# Designing a minibinder for an ArnR1-like winged helix protein

How can a small protein cover greasy side chains that lie among charged ones? That is the problem posed by this site on an ArnR1-like winged helix-turn-helix domain-containing protein from Stygiolobus, where leucines, isoleucines and aromatic rings are interspersed with lysines and glutamates.

Target sequence: MLEFNKRKRDKYDIIADILSACKEDGINKTRLMYSAGITYEVAKKYLPELETKGYIARKDNVYYLTQKGKEALEVLQQIKAKKNELKNLVDKFKKIEVKSKQ

Starting binder, 85 residues: TTDEIVEIAKEIFAIIKDIKEQMKRLFPDLSGIDRPDTNDNDDDNDDDDDDDDDDDDDDGFDTLLAEASEIEKILEEILKRIQAY

Co-folded model of the target and the binder:
Amino acid sequence: MLEFNKRKRDKYDIIADILSACKEDGINKTRLMYSAGITYEVAKKYLPELETKGYIARKDNVYYLTQKGKEALEVLQQIKAKKNELKNLVDKFKKIEVKSKQ
Amino acid sequence: TTDEIVEIAKEIFAIIKDIKEQMKRLFPDLSGIDRPDTNDNDDDNDDDDDDDDDDDDDDGFDTLLAEASEIEKILEEILKRIQAY
Repeated sequence: MLEFNKRKRDKYDIIADILSACKEDGINKTRLMYSAGITYEVAKKYLPELETKGYIARKDNVYYLTQKGKEALEVLQQIKAKKNELKNLVDKFKKIEVKSKQ
Repeated sequence: TTDEIVEIAKEIFAIIKDIKEQMKRLFPDLSGIDRPDTNDNDDDNDDDDDDDDDDDDDDGFDTLLAEASEIEKILEEILKRIQAY
């Protein structure tokens, strides 16, 4: 009965973890990777884009969360919570629908 | 029962609508990050235990949307049967 879903962390969840790691005063890349649970490859892909788009800022190899990043993080966190609630409701719907057929 | 199914489906659609609205605030900027072109092979393979393993990179939200579309079809079928009653 475990689940059909394995752990999923889509791109938006990864971005939220990165921004959350930058919420504190400055964090270097290595600690950011550890805090966000991402690999070097993921960091190499995501950090430059987030910096270019203005969600994080980098100074002397230390990353900081910008105002835009703080706002985006809040939205991303709400989305993640709603995705979890949605997943639970979908699973519940399927169980009830199966039960109704039987 | 049928009533429970309809009620849950309404909650599902409401949450999906809310998620879509919130994603619009971010979508143009963030949707283009990390595309598969990373497969261009960065040669990142040195210590790579990075794979979140075979978990699914299918973007959990897209999967939930697909399931919701199927639920919408099921709900329509149920409603037709109720009205044909």

All structures and outcomes here are computed by a model rather than measured. Each mutant edits the binder and is compared with the best design so far, initially the starting binder.

## The first helix and the loop beyond it

What does Ile8Val + Glu11Lys + Met23Lys + Leu64Ile do?

Prediction: Modelled affinity is about the same, and the starting design stays. Val8 still meets target Leu89, Lys92 and Phe93, while Lys11 only grazes target Leu89. Lys23 keeps methionine's contacts with target Tyr12 and Ile79, plausibly through its hydrocarbon stem. The pose shifts, and Ile64 retains target Leu86 but loses Lys83 and Lys87.

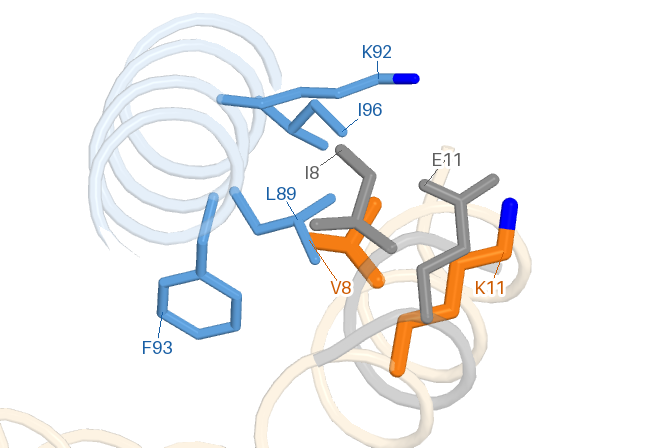
Ile8Val and Glu11Lys near target Leu89, Lys92, Phe93 and Ile96, with old side chains gray, new ones orange and target residues blue. Only one of the repeated predictions is pictured each time, with dashes for its possible hydrogen bonds; the text follows the consensus of the predictions, so the two can differ.

How does Glu4Lys + Ile15Tyr + Ile19Tyr + Asp55Arg fare?

Prediction: It underperforms in silico and is dropped. The model cannot place it reliably, so there are no new contacts to read. Binder Ile15 had rested on target Lys82, Glu85 and Leu86, and binder Ile19 on Lys82. Two neighboring rings might crowd that surface, but the charge reversals at the peripheral binder positions 4 and 55 could also matter.

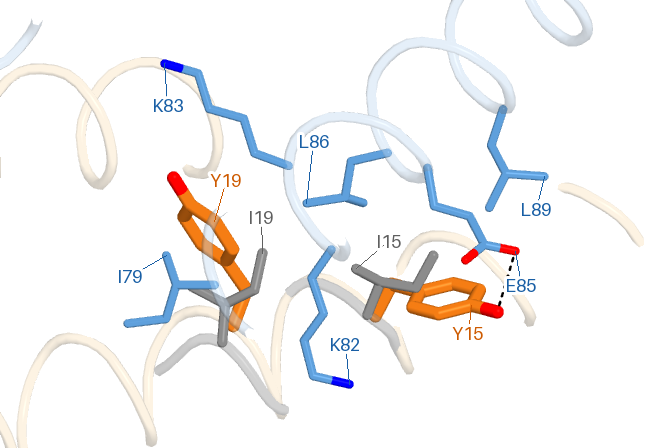
Ile15Tyr and Ile19Tyr with target Ile79, Lys82, Lys83, Glu85, Leu86 and Leu89.

What follows from Phe27Tyr + Arg35Lys + Asp44Asn + Glu67Arg?

Prediction: Computed affinity hardly moves, so nothing is kept. Tyr27 sits more loosely against target Tyr12 than phenylalanine did, Lys35 brushes target Lys45 and Tyr46, and Asn44 stays clear. Arg67 gives up the salt bridge to target Lys94. That bridge may be dispensable, or offset by new contacts such as binder Pro36 against target Glu41 and Val42.

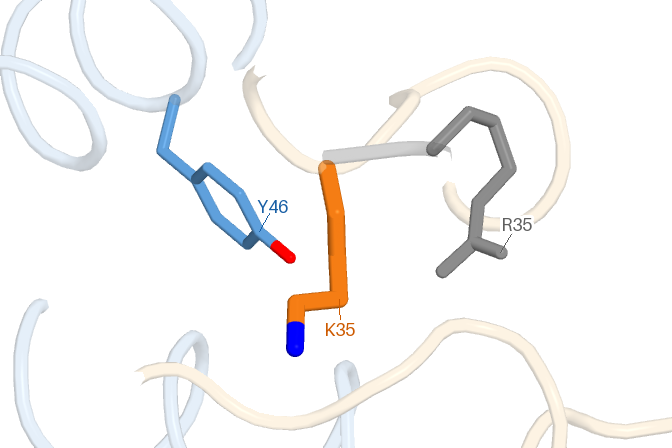
Arg35Lys near target Tyr46, with the old binder laid onto the new pose.

Does Ala9Thr + Gln22Asp + Asp50Val change anything?

Prediction: By the model, binding is about as likely as before, and the starting design remains. Asp22 trades glutamine's hydrogen bond to target Gln78 for a salt bridge with target Lys82, perhaps an even exchange. Thr9 and binder Ile5 withdraw from target Phe93, while binder Ile8 gains target Ile96. Position 50 makes no lasting contact either way.

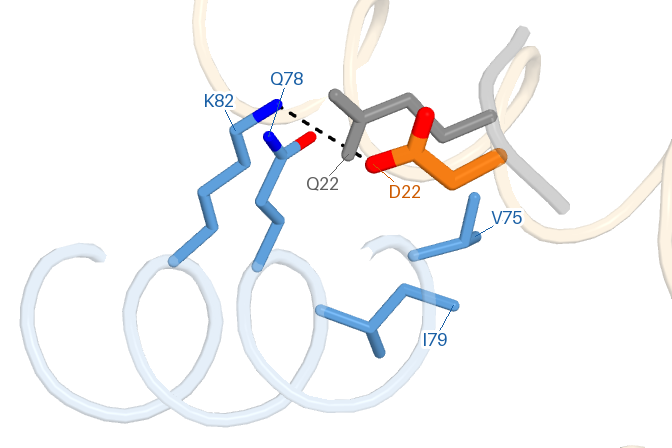
Gln22Asp among target Val75, Gln78, Ile79 and Lys82.

What about Glu4Asn + Ile15Tyr + Leu30Gln + Glu67Asp?

Prediction: The mutant ties in silico and is set aside. In a shifted pose, Tyr15 keeps isoleucine's partners and adds target Leu89, so this ring alone is unlikely to explain the earlier double-tyrosine result. Polar Gln30 largely leaves the patch that leucine covered, target Tyr12, Ile15, Tyr55 and Leu76. Asp67 still pairs with target Lys94, and Asn4 is out of contact.

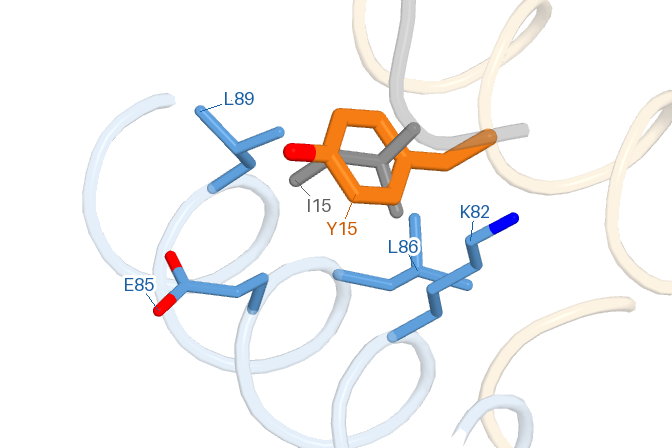
Ile15Tyr against target Lys82, Glu85, Leu86 and Leu89.

## The acidic stretch and its flanks

How does the model judge Asp34Ala + Asp42Ala + Asp44Glu + Asp50Thr?

Prediction: Affinity is predicted to hold level, and the edits are not adopted. Ala34 lies against target Lys45 and Tyr46, whereas aspartate touched target Lys11. Ala42 removes a negative charge near target Glu41, which should ease repulsion, yet no net benefit appears. Glu44 and Thr50 have no stable partners.

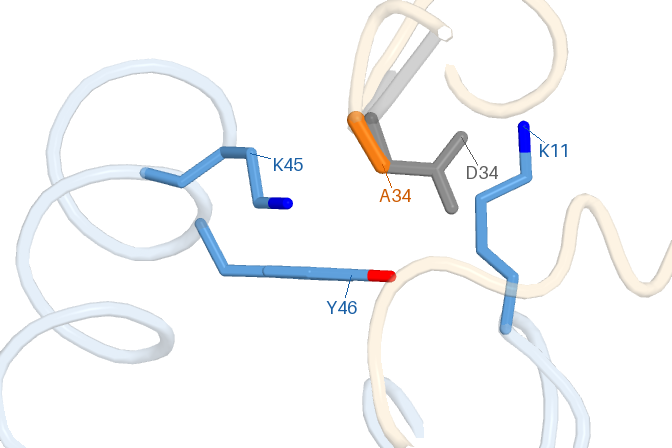
Asp34Ala with target Lys11, Lys45 and Tyr46.

What comes of Ile16Val + Arg25Ile + Phe27Trp + Asp54Asn?

Prediction: Expected affinity is essentially unchanged, leaving the starting design in place. The smaller Val16 still reaches target Leu86, and the larger Trp27 finds only target Tyr12, as phenylalanine did. Ile25 and Asn54 lose faint contacts with target Val75 and Lys6, respectively. The main hydrophobic pairings survive, which may explain the tie.

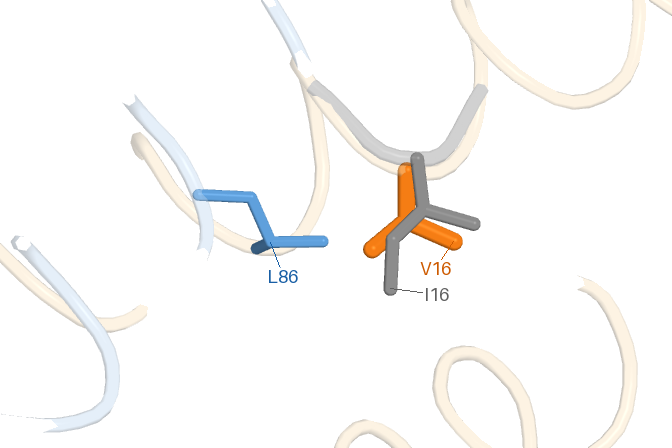
Ile16Val beside target Leu86.

Does the outlook change with Asp42Lys + Asp59Lys + Thr63Gln?

Prediction: The model sees no real difference, and the mutant is not kept. Lys42 could in principle attract target Glu41, but forms no steady contact. Lys59 loses aspartate's glancing touch on target Lys11, and position 63 remains unengaged. These charges may be too mobile to count for much.

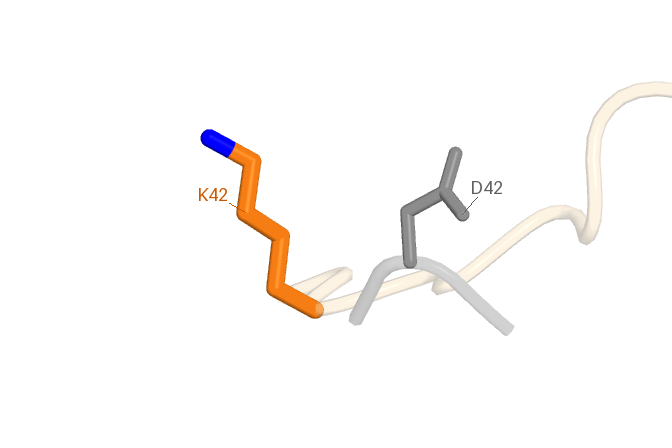
Asp42Lys, with the old binder laid onto the new pose and no target residue close enough to draw.

## Around the target's last helix

What is the effect of Ile5Met + Phe27Ile + Asp53His?

Prediction: Predicted affinity increases, and this becomes the best design so far. The longer, flexible Met5 keeps target Phe93 and Ile96 and extends to Glu97. As the pose shifts, Ile27 holds target Tyr12 and adds Ala72, Val75 and Leu76, partly taking over from binder Leu26. His53 makes no steady contact. Either gain in packing could help, but neither is tested alone.

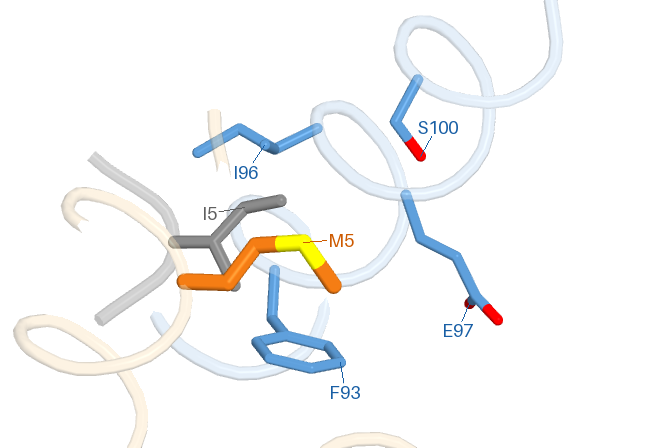
Ile5Met with target Phe93, Ile96, Glu97 and Ser100.

Where does Ile8Thr + Ile27Lys + Asp48Glu + Phe61His lead?

Prediction: It outperforms the best design so far in silico and replaces it. Thr8, branched like isoleucine, keeps target Leu89, Lys92 and Phe93. Lys27 abandons its predecessor's hydrophobic contacts, so those are evidently not essential, and binder Leu26 returns to target Leu76. His61 exchanges packing on target Lys83 for a hydrogen bond between its backbone and that of target Lys11. Glu48 stays free. The pose shifts again, and the benefit may lie in that rearrangement.

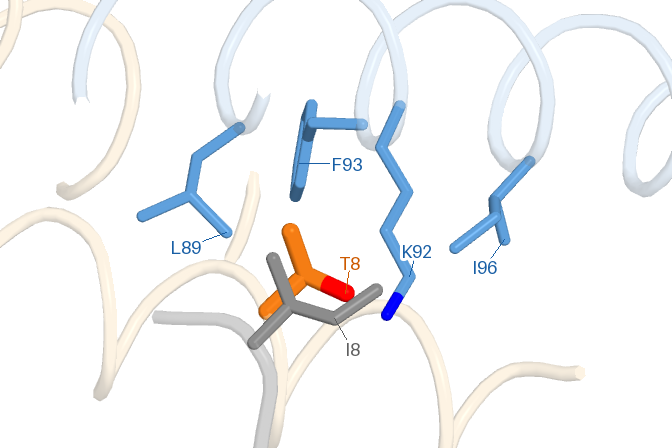
Ile8Thr with target Leu89, Lys92, Phe93 and Ile96.

What does Ile12Tyr do on its own?

Prediction: Predicted affinity falls sharply, and the edit is discarded. Binder Ile12 nestles against target Leu89 and Val90, but with tyrosine the model finds no dependable pose. A long, rigid ring tipped with a hydroxyl probably cannot fit where the compact aliphatic side chain sat.

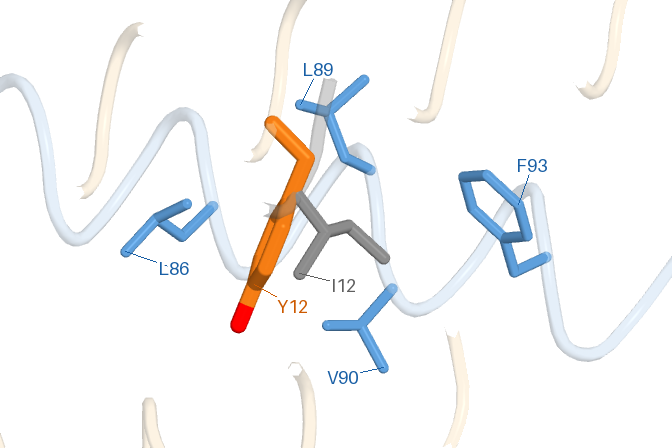
Ile12Tyr among target Leu86, Leu89, Val90 and Phe93.

And Thr1Ser alone?

Prediction: This mutant is more likely to bind, by the model, and is carried forward. Serine lacks threonine's methyl group but skims target Ile96 and Ser100 in the same way. Elsewhere, binder Ile33 loses target Ile15 and binder Asp34 loses target Lys11. The contacts do not explain the gain.

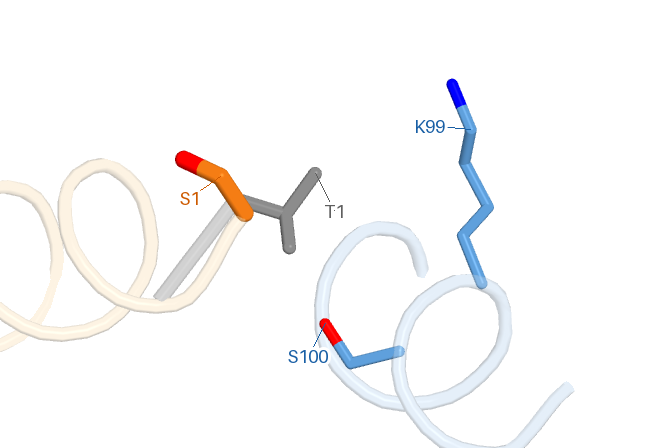
Thr1Ser near target Lys99 and Ser100.

## The fourth helix and the polar contacts

How does Glu67Tyr compare?

Prediction: Its predicted affinity is lower, so glutamate stays. In the current pose, binder Glu67 lies on target Phe4 and forms a salt bridge with target Lys6. Tyr67 packs against target Glu3 and Phe4 and hydrogen bonds to their backbone, but loses the bridge, and another between binder Asp62 and target Lys11 also disappears. The new contacts seem not to repay those losses, although giving up this charge in the starting pose carried no net cost.

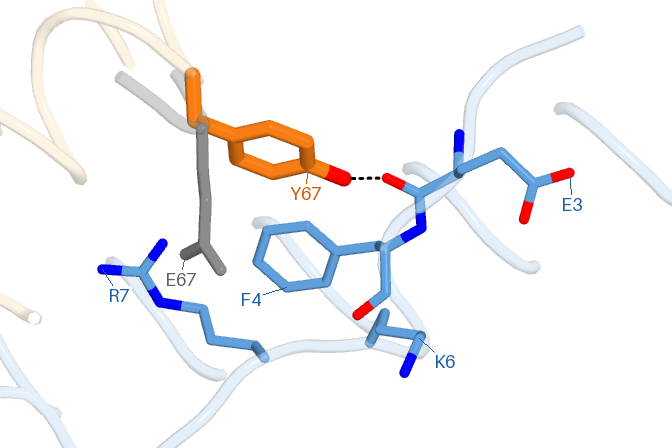
Glu67Tyr with target Glu3, Phe4, Lys6 and Arg7.

What happens with Glu11Pro + Glu67Ser + Ile78Met?

Prediction: The mutant underperforms by a wide margin in silico and is not retained. Pro11 still touches target Leu89, but proline lacks a backbone hydrogen bond donor and may distort the binder's first helix. Ser67 keeps target Phe4 without the bridge to Lys6. Met78 adds target Glu97 to Phe93. Helix strain is a plausible cause, though the edits cannot be separated.

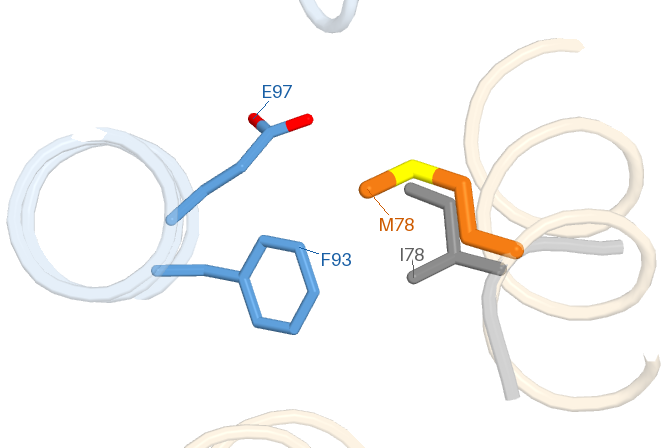
Ile78Met beside target Phe93 and Glu97.

What does the model make of Asp18Ser + Ser31Gly + Asp34Gly + Gly60Arg?

Prediction: Modelled affinity is higher, making this the best design so far. Ser18 replaces a salt bridge to target Lys82 with a hydrogen bond. Gly31 preserves the backbone bond to target Lys11, which needs no side chain. Gly34 lightly touches target Lys45, Tyr46 and Glu49, while Arg60 loses a backbone bond to target Tyr46 and grazes Lys11. The new glycines may let this region settle, as binder Ile33 regains target Ile15 and binder Asp29 packs against target Lys53.

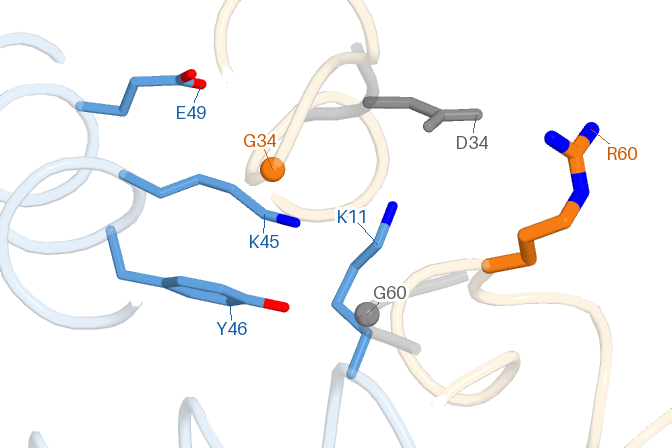
Gly60Arg and Asp34Gly near target Lys11, Lys45, Tyr46 and Glu49, with the old binder laid onto the new pose.

What results from Gln22Ser + Asp58Asn + Glu67Met + Leu75Met?

Prediction: Predicted affinity decreases, and the edits are left behind. The shorter Ser22 hydrogen bonds to target Lys82 but no longer reaches Gln78. Asn58 loses the backbone pairing with target Lys11. Met67 keeps target Phe4, and Met75 keeps target Leu2 and Phe93, although binder Leu64 slips off Phe4. The lost bonds and packing may share the blame.

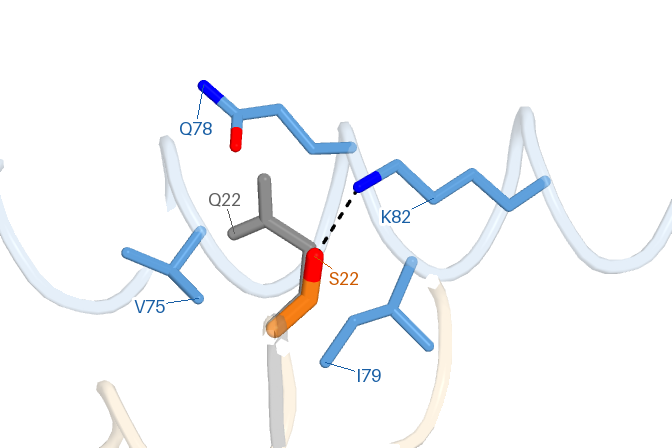
Gln22Ser among target Val75, Gln78, Ile79 and Lys82.

## The whole interface

The best design overall carries Thr1Ser + Ile5Met + Ile8Thr + Asp18Ser + Phe27Lys + Ser31Gly + Asp34Gly + Asp48Glu + Asp53His + Gly60Arg + Phe61His. Its predicted affinity is far higher than the starting binder's, and the model is confident in its interface.

Final sequence: STDEMVETAKEIFAIIKSIKEQMKRLKPDLGGIGRPDTNDNDDDNDDEDDDDHDDDDDDRHDTLLAEASEIEKILEEILKRIQAY

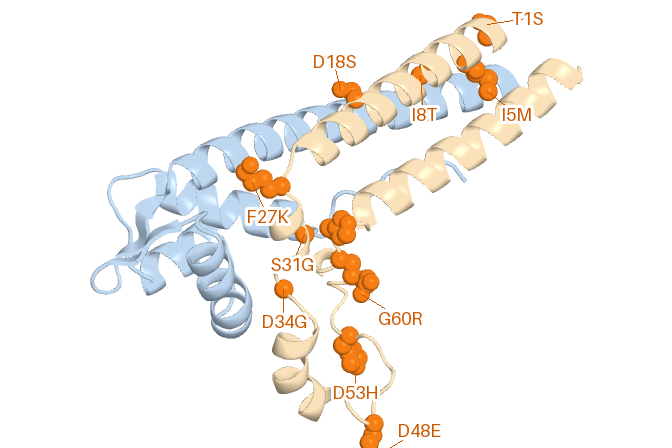
The final complex, with the target pale blue, the binder pale orange and side chains that differ from the start as orange spheres.

The predictions favor a mostly aliphatic stripe of binder Met5, Ile12, Ile15, Ile16 and Ile19 along the target's last helix, from Lys82 to Glu97. Position 12 appears to need a compact side chain, while 8 accepts threonine and 15 can accommodate tyrosine. Binder Met23, Leu26, Leu30 and Ile33 cover the hydrophobic surface around target Tyr12, Ile15, Leu50 and Ile79. On the fourth helix, binder Leu64, Ile71, Ile74, Leu75 and Ile78 together meet target Leu2, Phe4 and Phe93.

At the edges, the favored design uses hydrogen bonding side chains, binder Ser18 for target Lys82 and binder Gln22 for target Gln78. Binder Asp29 engages target Tyr55 and Lys68, and the backbones of binder Gly31 and Asp58 hold target Lys11.

The predictions argue against tyrosine at binder position 12 and, less directly, proline within the first helix. They also favor keeping binder Glu67 once it faces target Phe4, since every mutant replacing it in that pose underperforms. Changing charges that never settle against the target offers little predicted benefit.